Our starting design was an antibody Fv, modeled against a bacterial DUF2283 domain-containing protein, with its heavy and light chains sharing a patch of target strands and loops.

The target sequence: MIKFSYDQQTDIFDIKFSDEKIIESEFIEETGLVVDYDENNKIVGIEILSFSKKTAENPELKTLAS

The starting Fv: VH: EVQLVESGGGLVQPGGSLRLSCAASGFTFSDYTMHWVRQAPGKGLEWVASIDPDDGDTSYADSVKGRFTISADTSKNTAYLQMNSLRAEDTAVYYCARALGSGDHSVYRPDFLYWGQGTLVTVSS VL: DIQMTQSPSSLSASVGDRVTITCRASQSVNNNFLAWYQQKPGKAPKLLIYSIRAQLSGVPSRFSGSRSGTDFTLTISSLQPEDFATYYCQQSQKGRRATFGQGTKVELK

Computed backbone of the complex, before any changes:
């Protein structure tokens, strides 16, 4: 089950695809995304940094935080 | 509110031992990586050790590996730093800190969002 | 291990000045997790910016972070009296490991 959460203090929107342990993370500076990987190189989560700035650029994203 | 309270600092002779405690409150303790960061008098910050309280996974700076042990007791919401074979260069204020992100997202993210007040360890003859 | 070389070690500035502090990584890194901290005498450090340029809620907008290659920069666009402090960069590594720069002391002229 995909889980969503938003932390207003850090302005991070978190998307969790599985409960597998993260062993590798990658910050994609161009997009402001952190991609989290398990031991089999499968994506287990994505973090959207500076989420409020991205909602100003793409207002449709605000529905994900509500 | 998140609170971190260190204790256990003091004066100890070289070669001695000391155990520091970090009592945590205001968050689900097992969800966040806990850290110790030290600062020698008049010097900069040095990361010391980290623990994931959920699975007990630990990491240590090379300067303390083999001498210090970080641990956590999730039933008491407390992290510990056991310091053995202390040296003069271990003299510092020791802070405990909590990582920014919850859960496993903190693997590459020891961004220290919350800090305790620090406890002074002095290693001197 | 990746080392962070912070410059300058100290600077003197007046209220209203633009202040720039640089951290240089000893090598290119794949996972660009870099944070900036402010520390006032006798106090614990305070996280200002994480992941190069992401601000925490409540951090004044005059603080910004940027990167060019292996150089990471903290800018204070208009220095205020409360910004007198020591600033540290911190690089995050796999296994929950961290490396701090040596610090930059910002003093009022």
């Amino acid at each position: 089950m995909i889980k969503f959460s938003y932390d207003q203090q850090t302005d991070i929107f978190d998307i969790k695809f599985s409960d597998e342990k993260i062993i590798e993370s990658e910050f994609i500076e161009e997009t402001g995304l952190v991609v989290d990987y398990d031991e089999n190189n499968k994506i287990v989560g994505i973090e959207i940094l500076s989420f409020s700035k991205k909602t100003a650029e793409n207002p449709e994203l605000k529905t994900l935080a509500s | 509110e998140v609170q971190l309270v260190e204790s256990g600092g003091g004066l100890v002779q070289p070669g001695g031992s000391l155990r520091l405690s970090c009592a945590a409150s205001g968050f689900t303790f097992s969800d966040y990586t806990m850290h110790w960061v030290r600062q020698a008098p008049g010097k900069g910050l040095e990361w010391v050790a980290s623990i994931d309280p959920d699975d007990g996974d630990t990491s240590y700076a090379d300067s303390v590996k083999g001498r210090f042990t970080i641990s956590a007791d999730t039933s008491k919401n407390t992290a510990y730093l056991q310091m053995n074979s202390l040296r003069a260069e271990d003299t510092a204020v020791y802070y405990c800190a909590r990582a920014l992100g919850s859960g496993d997202h903190s693997v590459y993210r020891p961004d220290f969002l919350y800090w305790g007040q620090g406890t002074l360890v002095t290693v001197s003859s | 291990d990746i080392q962070m070389t912070q410059s300058p070690s100290s600077l003197s500035a007046s209220v209203g000045d633009r202040v720039t502090i640089t951290c240089r990584a000893s090598q290119s890194v794949n996972n660009n997790f870099l944070a900036w901290y402010q520390q006032k005498p006798g106090k614990a450090p305070k996280l200002l910016i994480y992941s190069i340029r992401a601000q925490l809620s409540g951090v004044p907008s005059r603080f910004s972070g940027s990167r060019s290659g292996t150089d990471f920069t903290l800018t204070i666009s208009s220095l205020q009296p409360e910004d007198f402090a020591t600033y540290y960069c911190q690089q995050s590594q796999k296994g929950r490991r961290a490396t701090f720069g040596q610090g930059t002391k910002v003093e009022l002229k």

Both the structures and the effects on binding were computed, and none was tested by experiment. I'll number sequentially along each chain and call binder residues heavy or light; the others belong to the target.

Heavy CDR-H3 reached the target's acidic D14, D36 and E47, while heavy D55 and D57 paired with K21. The light chain gathered around F27 and lay along the loop carrying Q9 and T10. Each step mutated the best design so far, which I'll call the parent sequence.

Step one was heavy H105K, in CDR-H3. The histidine had hydrogen-bonded to D14, D36 and E47 and rested against I22. In this variant, predicted recognition of the target improved over the parent sequence. The lysine stayed against I22 and formed salt bridges with D14 and D36, so a full positive charge probably suited this acidic patch better than a largely neutral ring. The mutation was kept.

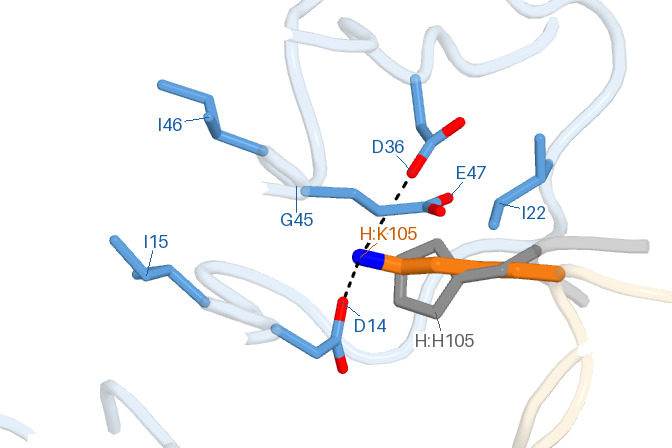
Heavy H105K near target D14, I22, D36 and E47, with the old side chain gray, the new one orange and target residues blue. These views use one predicted model apiece and draw its polar contacts as dashes; a bond that most other predictions lack is treated as absent in the text.

Step two combined heavy Y108D, in CDR-H3, with light N31S, in CDR-L1. In this parent the tyrosine lay against I22 and I23, and the asparagine grazed E24, S25 and E26. Predicted affinity after the pair was reduced. The aspartate hydrogen-bonded to the S25 backbone, and the serine found no lasting contact. Trading a ring for a negative charge near E24 may have hurt, but I couldn't separate the two mutations.

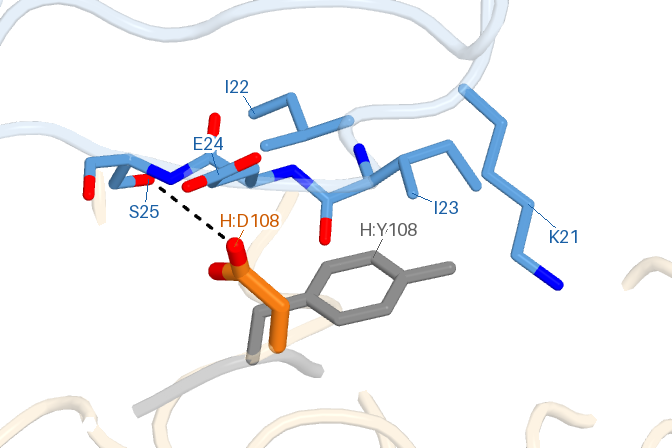
Heavy Y108D beside target I22, I23, E24 and S25.

Step three was light F33Q, in CDR-L1, where the phenylalanine sat against S25, F27 and V34. My read on the prediction: probably a loss in affinity. The model couldn't place this variant reliably, so I can only suspect that a flexible, polar amide was a poor substitute on that largely hydrophobic surface.

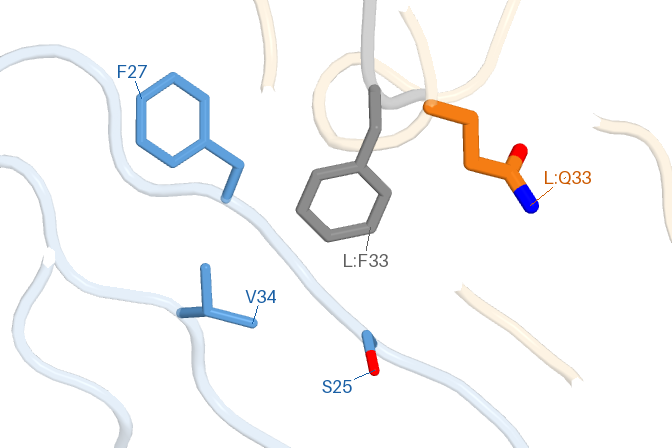
Light F33Q with target S25, F27 and V34.

Step four, light F33Y, added a hydroxyl to that same ring over S25, F27 and V34. Predicted recognition was far poorer than in the parent sequence. Again there was no trustworthy pose to inspect. Perhaps the site had neither room nor a partner for the hydroxyl.

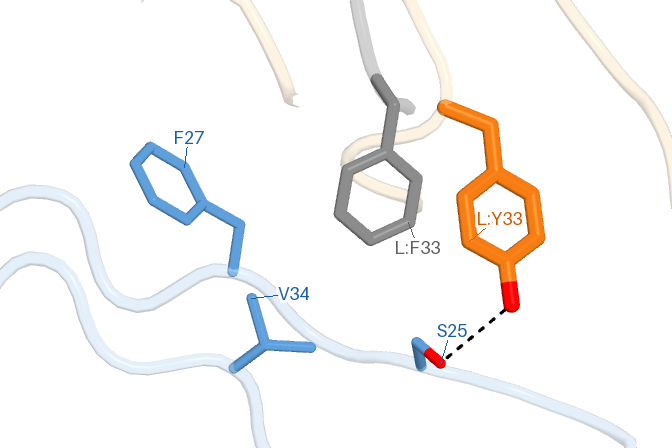
Light F33Y with target S25, F27 and V34.

Step five took us to CDR-L2 with light L56T. The leucine had leaned on T10. Modeled affinity after this mutation was reduced. The threonine only brushed Q9, which suggested that the shorter side chain could no longer cover T10.

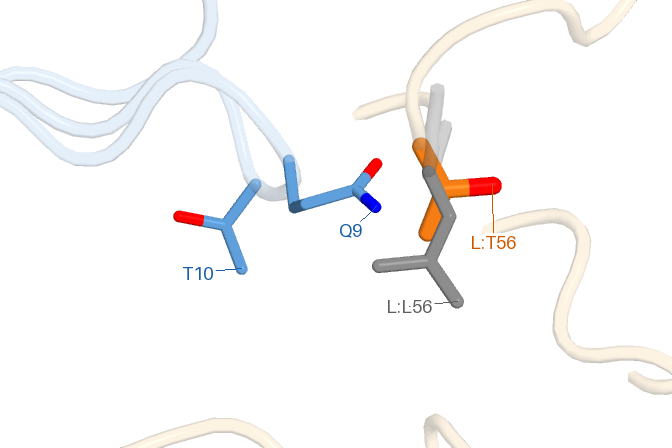
Light L56T beside target Q9 and T10.

Step six was next door, light S57H. The serine lay against Q9, and their backbones shared a hydrogen bond. My read here: probably no real difference in predicted affinity. Histidine preserved both interactions, presumably because a backbone bond depends little on the side chain. The parent sequence kept its serine.

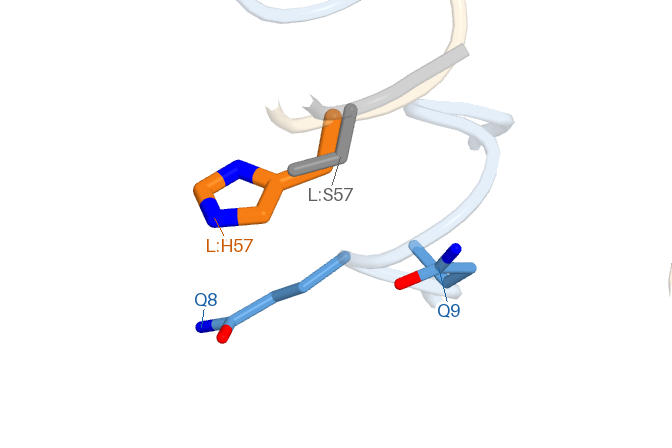
Light S57H beside target Q8 and Q9.

Step seven was a framework mutation, light Y50H. The tyrosine had hydrogen-bonded to the T10 backbone and touched T10, I12 and L49. In this variant, computed recognition improved over the parent sequence. Yet the histidine retained only the contact with I12, so the contacts didn't explain the gain. A smaller ring may simply have fitted more easily. The mutation was carried forward.

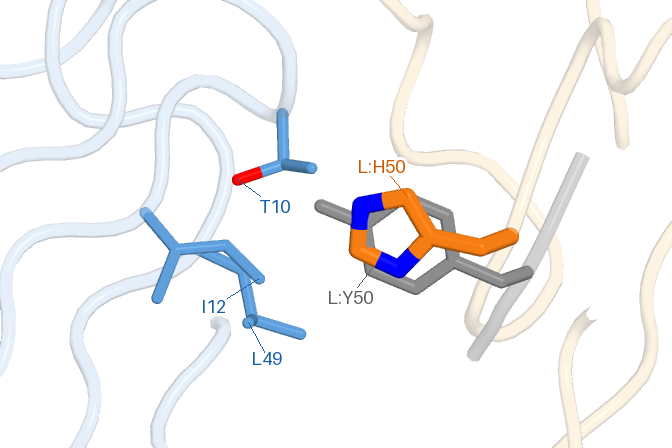
Light Y50H with target T10, I12 and L49.

Step eight was heavy K105Y. By now the lysine formed a salt bridge with D14 and lay against E47. Predicted affinity after the mutation was sharply reduced. The tyrosine touched D14 but had no charge to pair with it. Together with the histidine comparison, that pointed to positive charge as the useful property here.

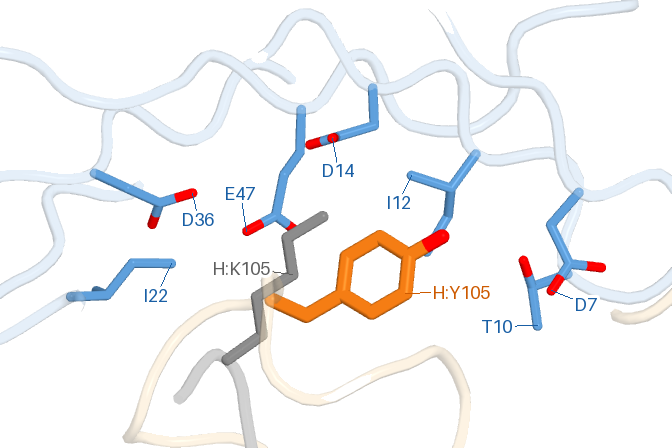
Heavy K105Y among target D14, I22, D36 and E47.

Step nine was heavy L100H/V107P, both in CDR-H3. The leucine had rested on T10, and the valine had no persistent contact in this parent. My read on the prediction: probably a gain in affinity. The histidine reached both T10 and I12, while the proline skimmed I22. Light N31 and light H50 also gained hydrogen bonds to the backbones of F27 and T10, respectively. Broader packing or a stiffer loop could have helped, but neither mutation was tried alone. Both joined the parent sequence.

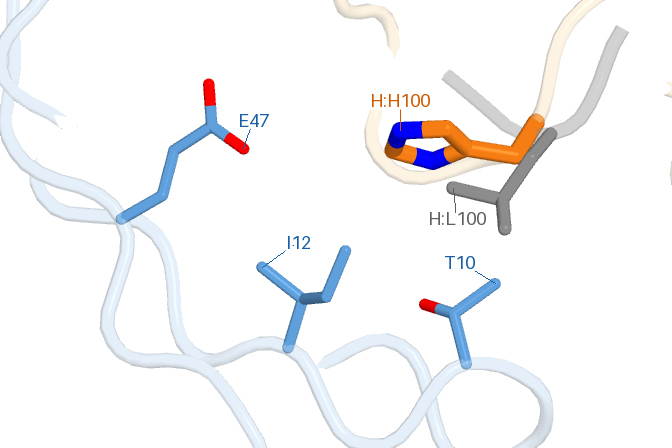
Heavy L100H with target T10, I12 and E47.

Step ten was light H50Y/S57H. The histidine touched T10 and I12 and hydrogen-bonded to the T10 backbone, while the serine held its backbone bond with Q9. In this variant, predicted recognition was far poorer than in the parent sequence. Those contacts survived, and the tyrosine even added L49, but light N31 lost its bonds to the S25 and F27 backbones. I suspected the tyrosine, since light S57H had been about neutral in an earlier parent.

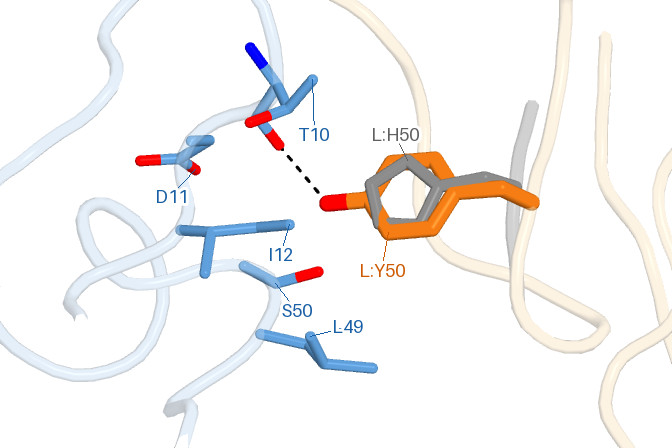
Light H50Y near target T10, I12 and L49.

Step eleven was light S51P, in CDR-L2, where the serine lay against F27. Expected affinity after this mutation was greatly reduced. The proline touched F27 and L49, but neighboring light H50 lost its bond to the T10 backbone, light I52 left E29, and light N31 lost its bond to the F27 backbone. Proline restricts the main chain, and here it may have pulled its neighbors out of position.

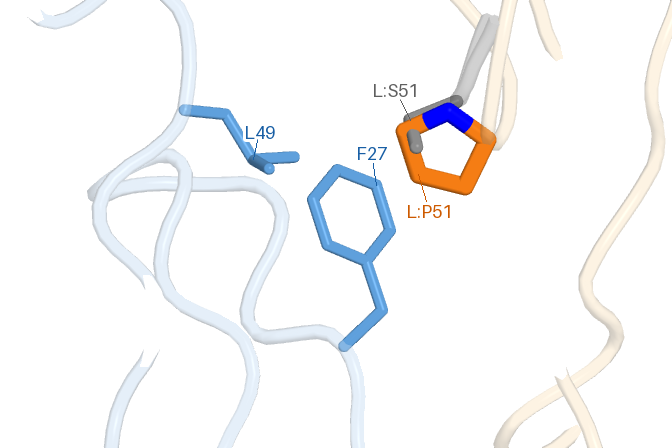
Light S51P with target F27 and L49.

Step twelve was light F33W, with the phenylalanine now resting on F27 and V34. My read: probably a loss in predicted affinity. Tryptophan touched the same residues, while a salt bridge between heavy D52 and K21 disappeared. The local contacts gave no clear cause, but alongside glutamine and tyrosine, this suggested a site suited to a nonpolar ring of phenylalanine's size.

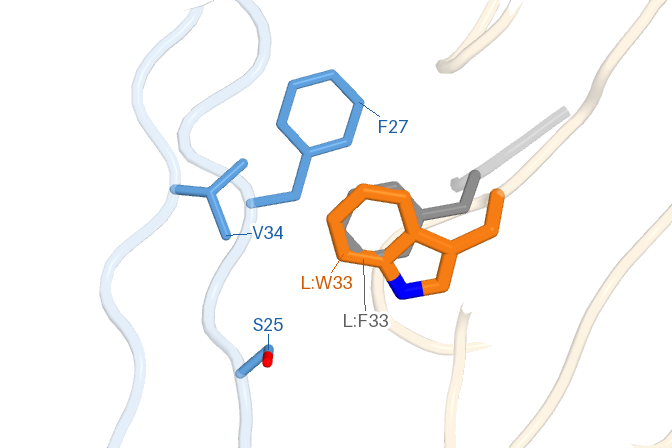
Light F33W with target S25, F27 and V34.

Step thirteen paired heavy Y108K with light L56Y. The heavy tyrosine had hydrogen-bonded to E24 and lain across E24 and S25, and the light leucine had covered T10. Modeled recognition was far poorer than in the parent sequence. The lysine settled on I22 without pairing with E24, and the new tyrosine touched Q9 instead of T10. Light S51 and light I52 also came away from F27 and E29, respectively. Both mutated positions had abandoned their partners, so either could have been responsible.

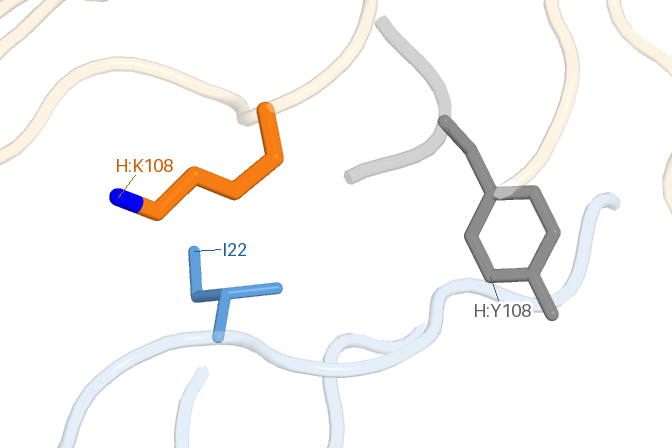
Heavy Y108K near target I22, with the old binder laid onto the new pose.

Step fourteen combined heavy P107V with light H50Y. The proline had only grazed I22, while the histidine held I12 and T10, including its backbone. Predicted affinity after these reversions was greatly reduced. The valine made no stable contact, and the tyrosine again added L49. Elsewhere, heavy D52 lost K21 and light N31 lost its bond to F27. The larger ring may have disturbed the fit, which left the proline's own contribution unresolved.

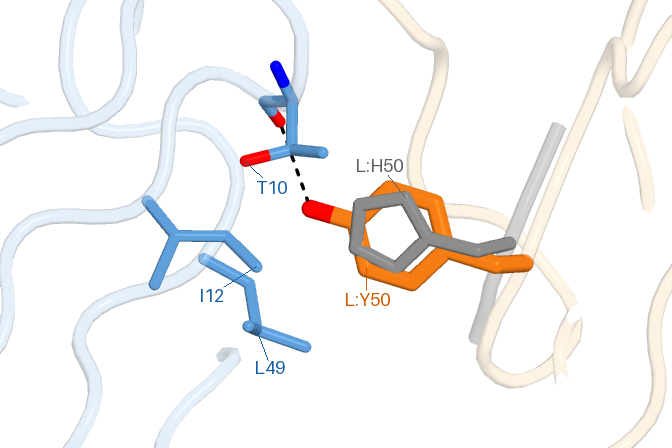
Light H50Y with target T10, I12 and L49.

Step fifteen was light H50Y alone, replacing that same histidine against T10 and I12. My read on the prediction: probably a large loss in affinity. The tyrosine kept the local contacts and reached L49, but the binder shifted on the target. Heavy D52 and heavy D55 lost their salt bridges to K21, and new contacts elsewhere evidently didn't compensate. This isolated the tyrosine as unfavorable, plausibly because its extra length changed how the whole Fv sat.

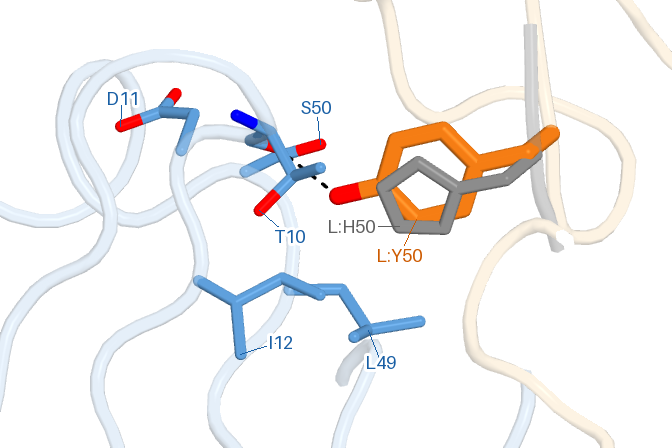
Light H50Y among target T10, D11, I12, L49 and S50.

So the best design was the one from step nine, carrying heavy L100H/H105K/V107P and light Y50H. It was predicted to bind far better than the start, with moderate confidence in the modeled interface.

Its sequence: VH: EVQLVESGGGLVQPGGSLRLSCAASGFTFSDYTMHWVRQAPGKGLEWVASIDPDDGDTSYADSVKGRFTISADTSKNTAYLQMNSLRAEDTAVYYCARAHGSGDKSPYRPDFLYWGQGTLVTVSS VL: DIQMTQSPSSLSASVGDRVTITCRASQSVNNNFLAWYQQKPGKAPKLLIHSIRAQLSGVPSRFSGSRSGTDFTLTISSLQPEDFATYYCQQSQKGRRATFGQGTKVELK

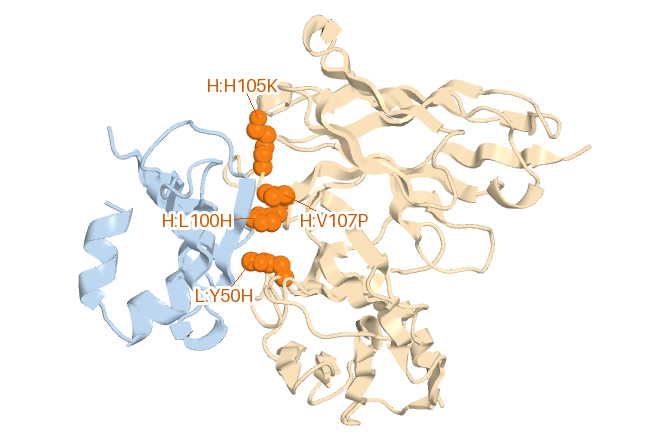
The final complex, with the target pale blue, the binder pale orange and side chains that differ from the start as orange spheres.

What, then, did this target want from a binder? The predictions favored phenylalanine at light 33 against F27 and V34, a compact histidine at light 50 beside T10 and I12, and leucine at light 56 on T10. They favored lysine at heavy 105, near the acidic patch, although its salt bridges weren't among the final model's steady contacts. Heavy H100 and heavy P107 were supported only as a pair, and the case for keeping heavy Y108 against E24 also rested on paired mutations.

Around those positions, the final model matched charges: heavy D52 and heavy D55 with K21, heavy R109 with E47, and light R67 with E29, though light R96 remained close to the like-charged K21. Light N31 and light S57 held the target's backbone.

The predictions argued against proline at light 51, tyrosine at light 50 or heavy 105, threonine at light 56, and more polar or bulkier residues at light 33. Above all, they favored side chains that fitted without disturbing the rest of the interface, even over ones that touched more of the target.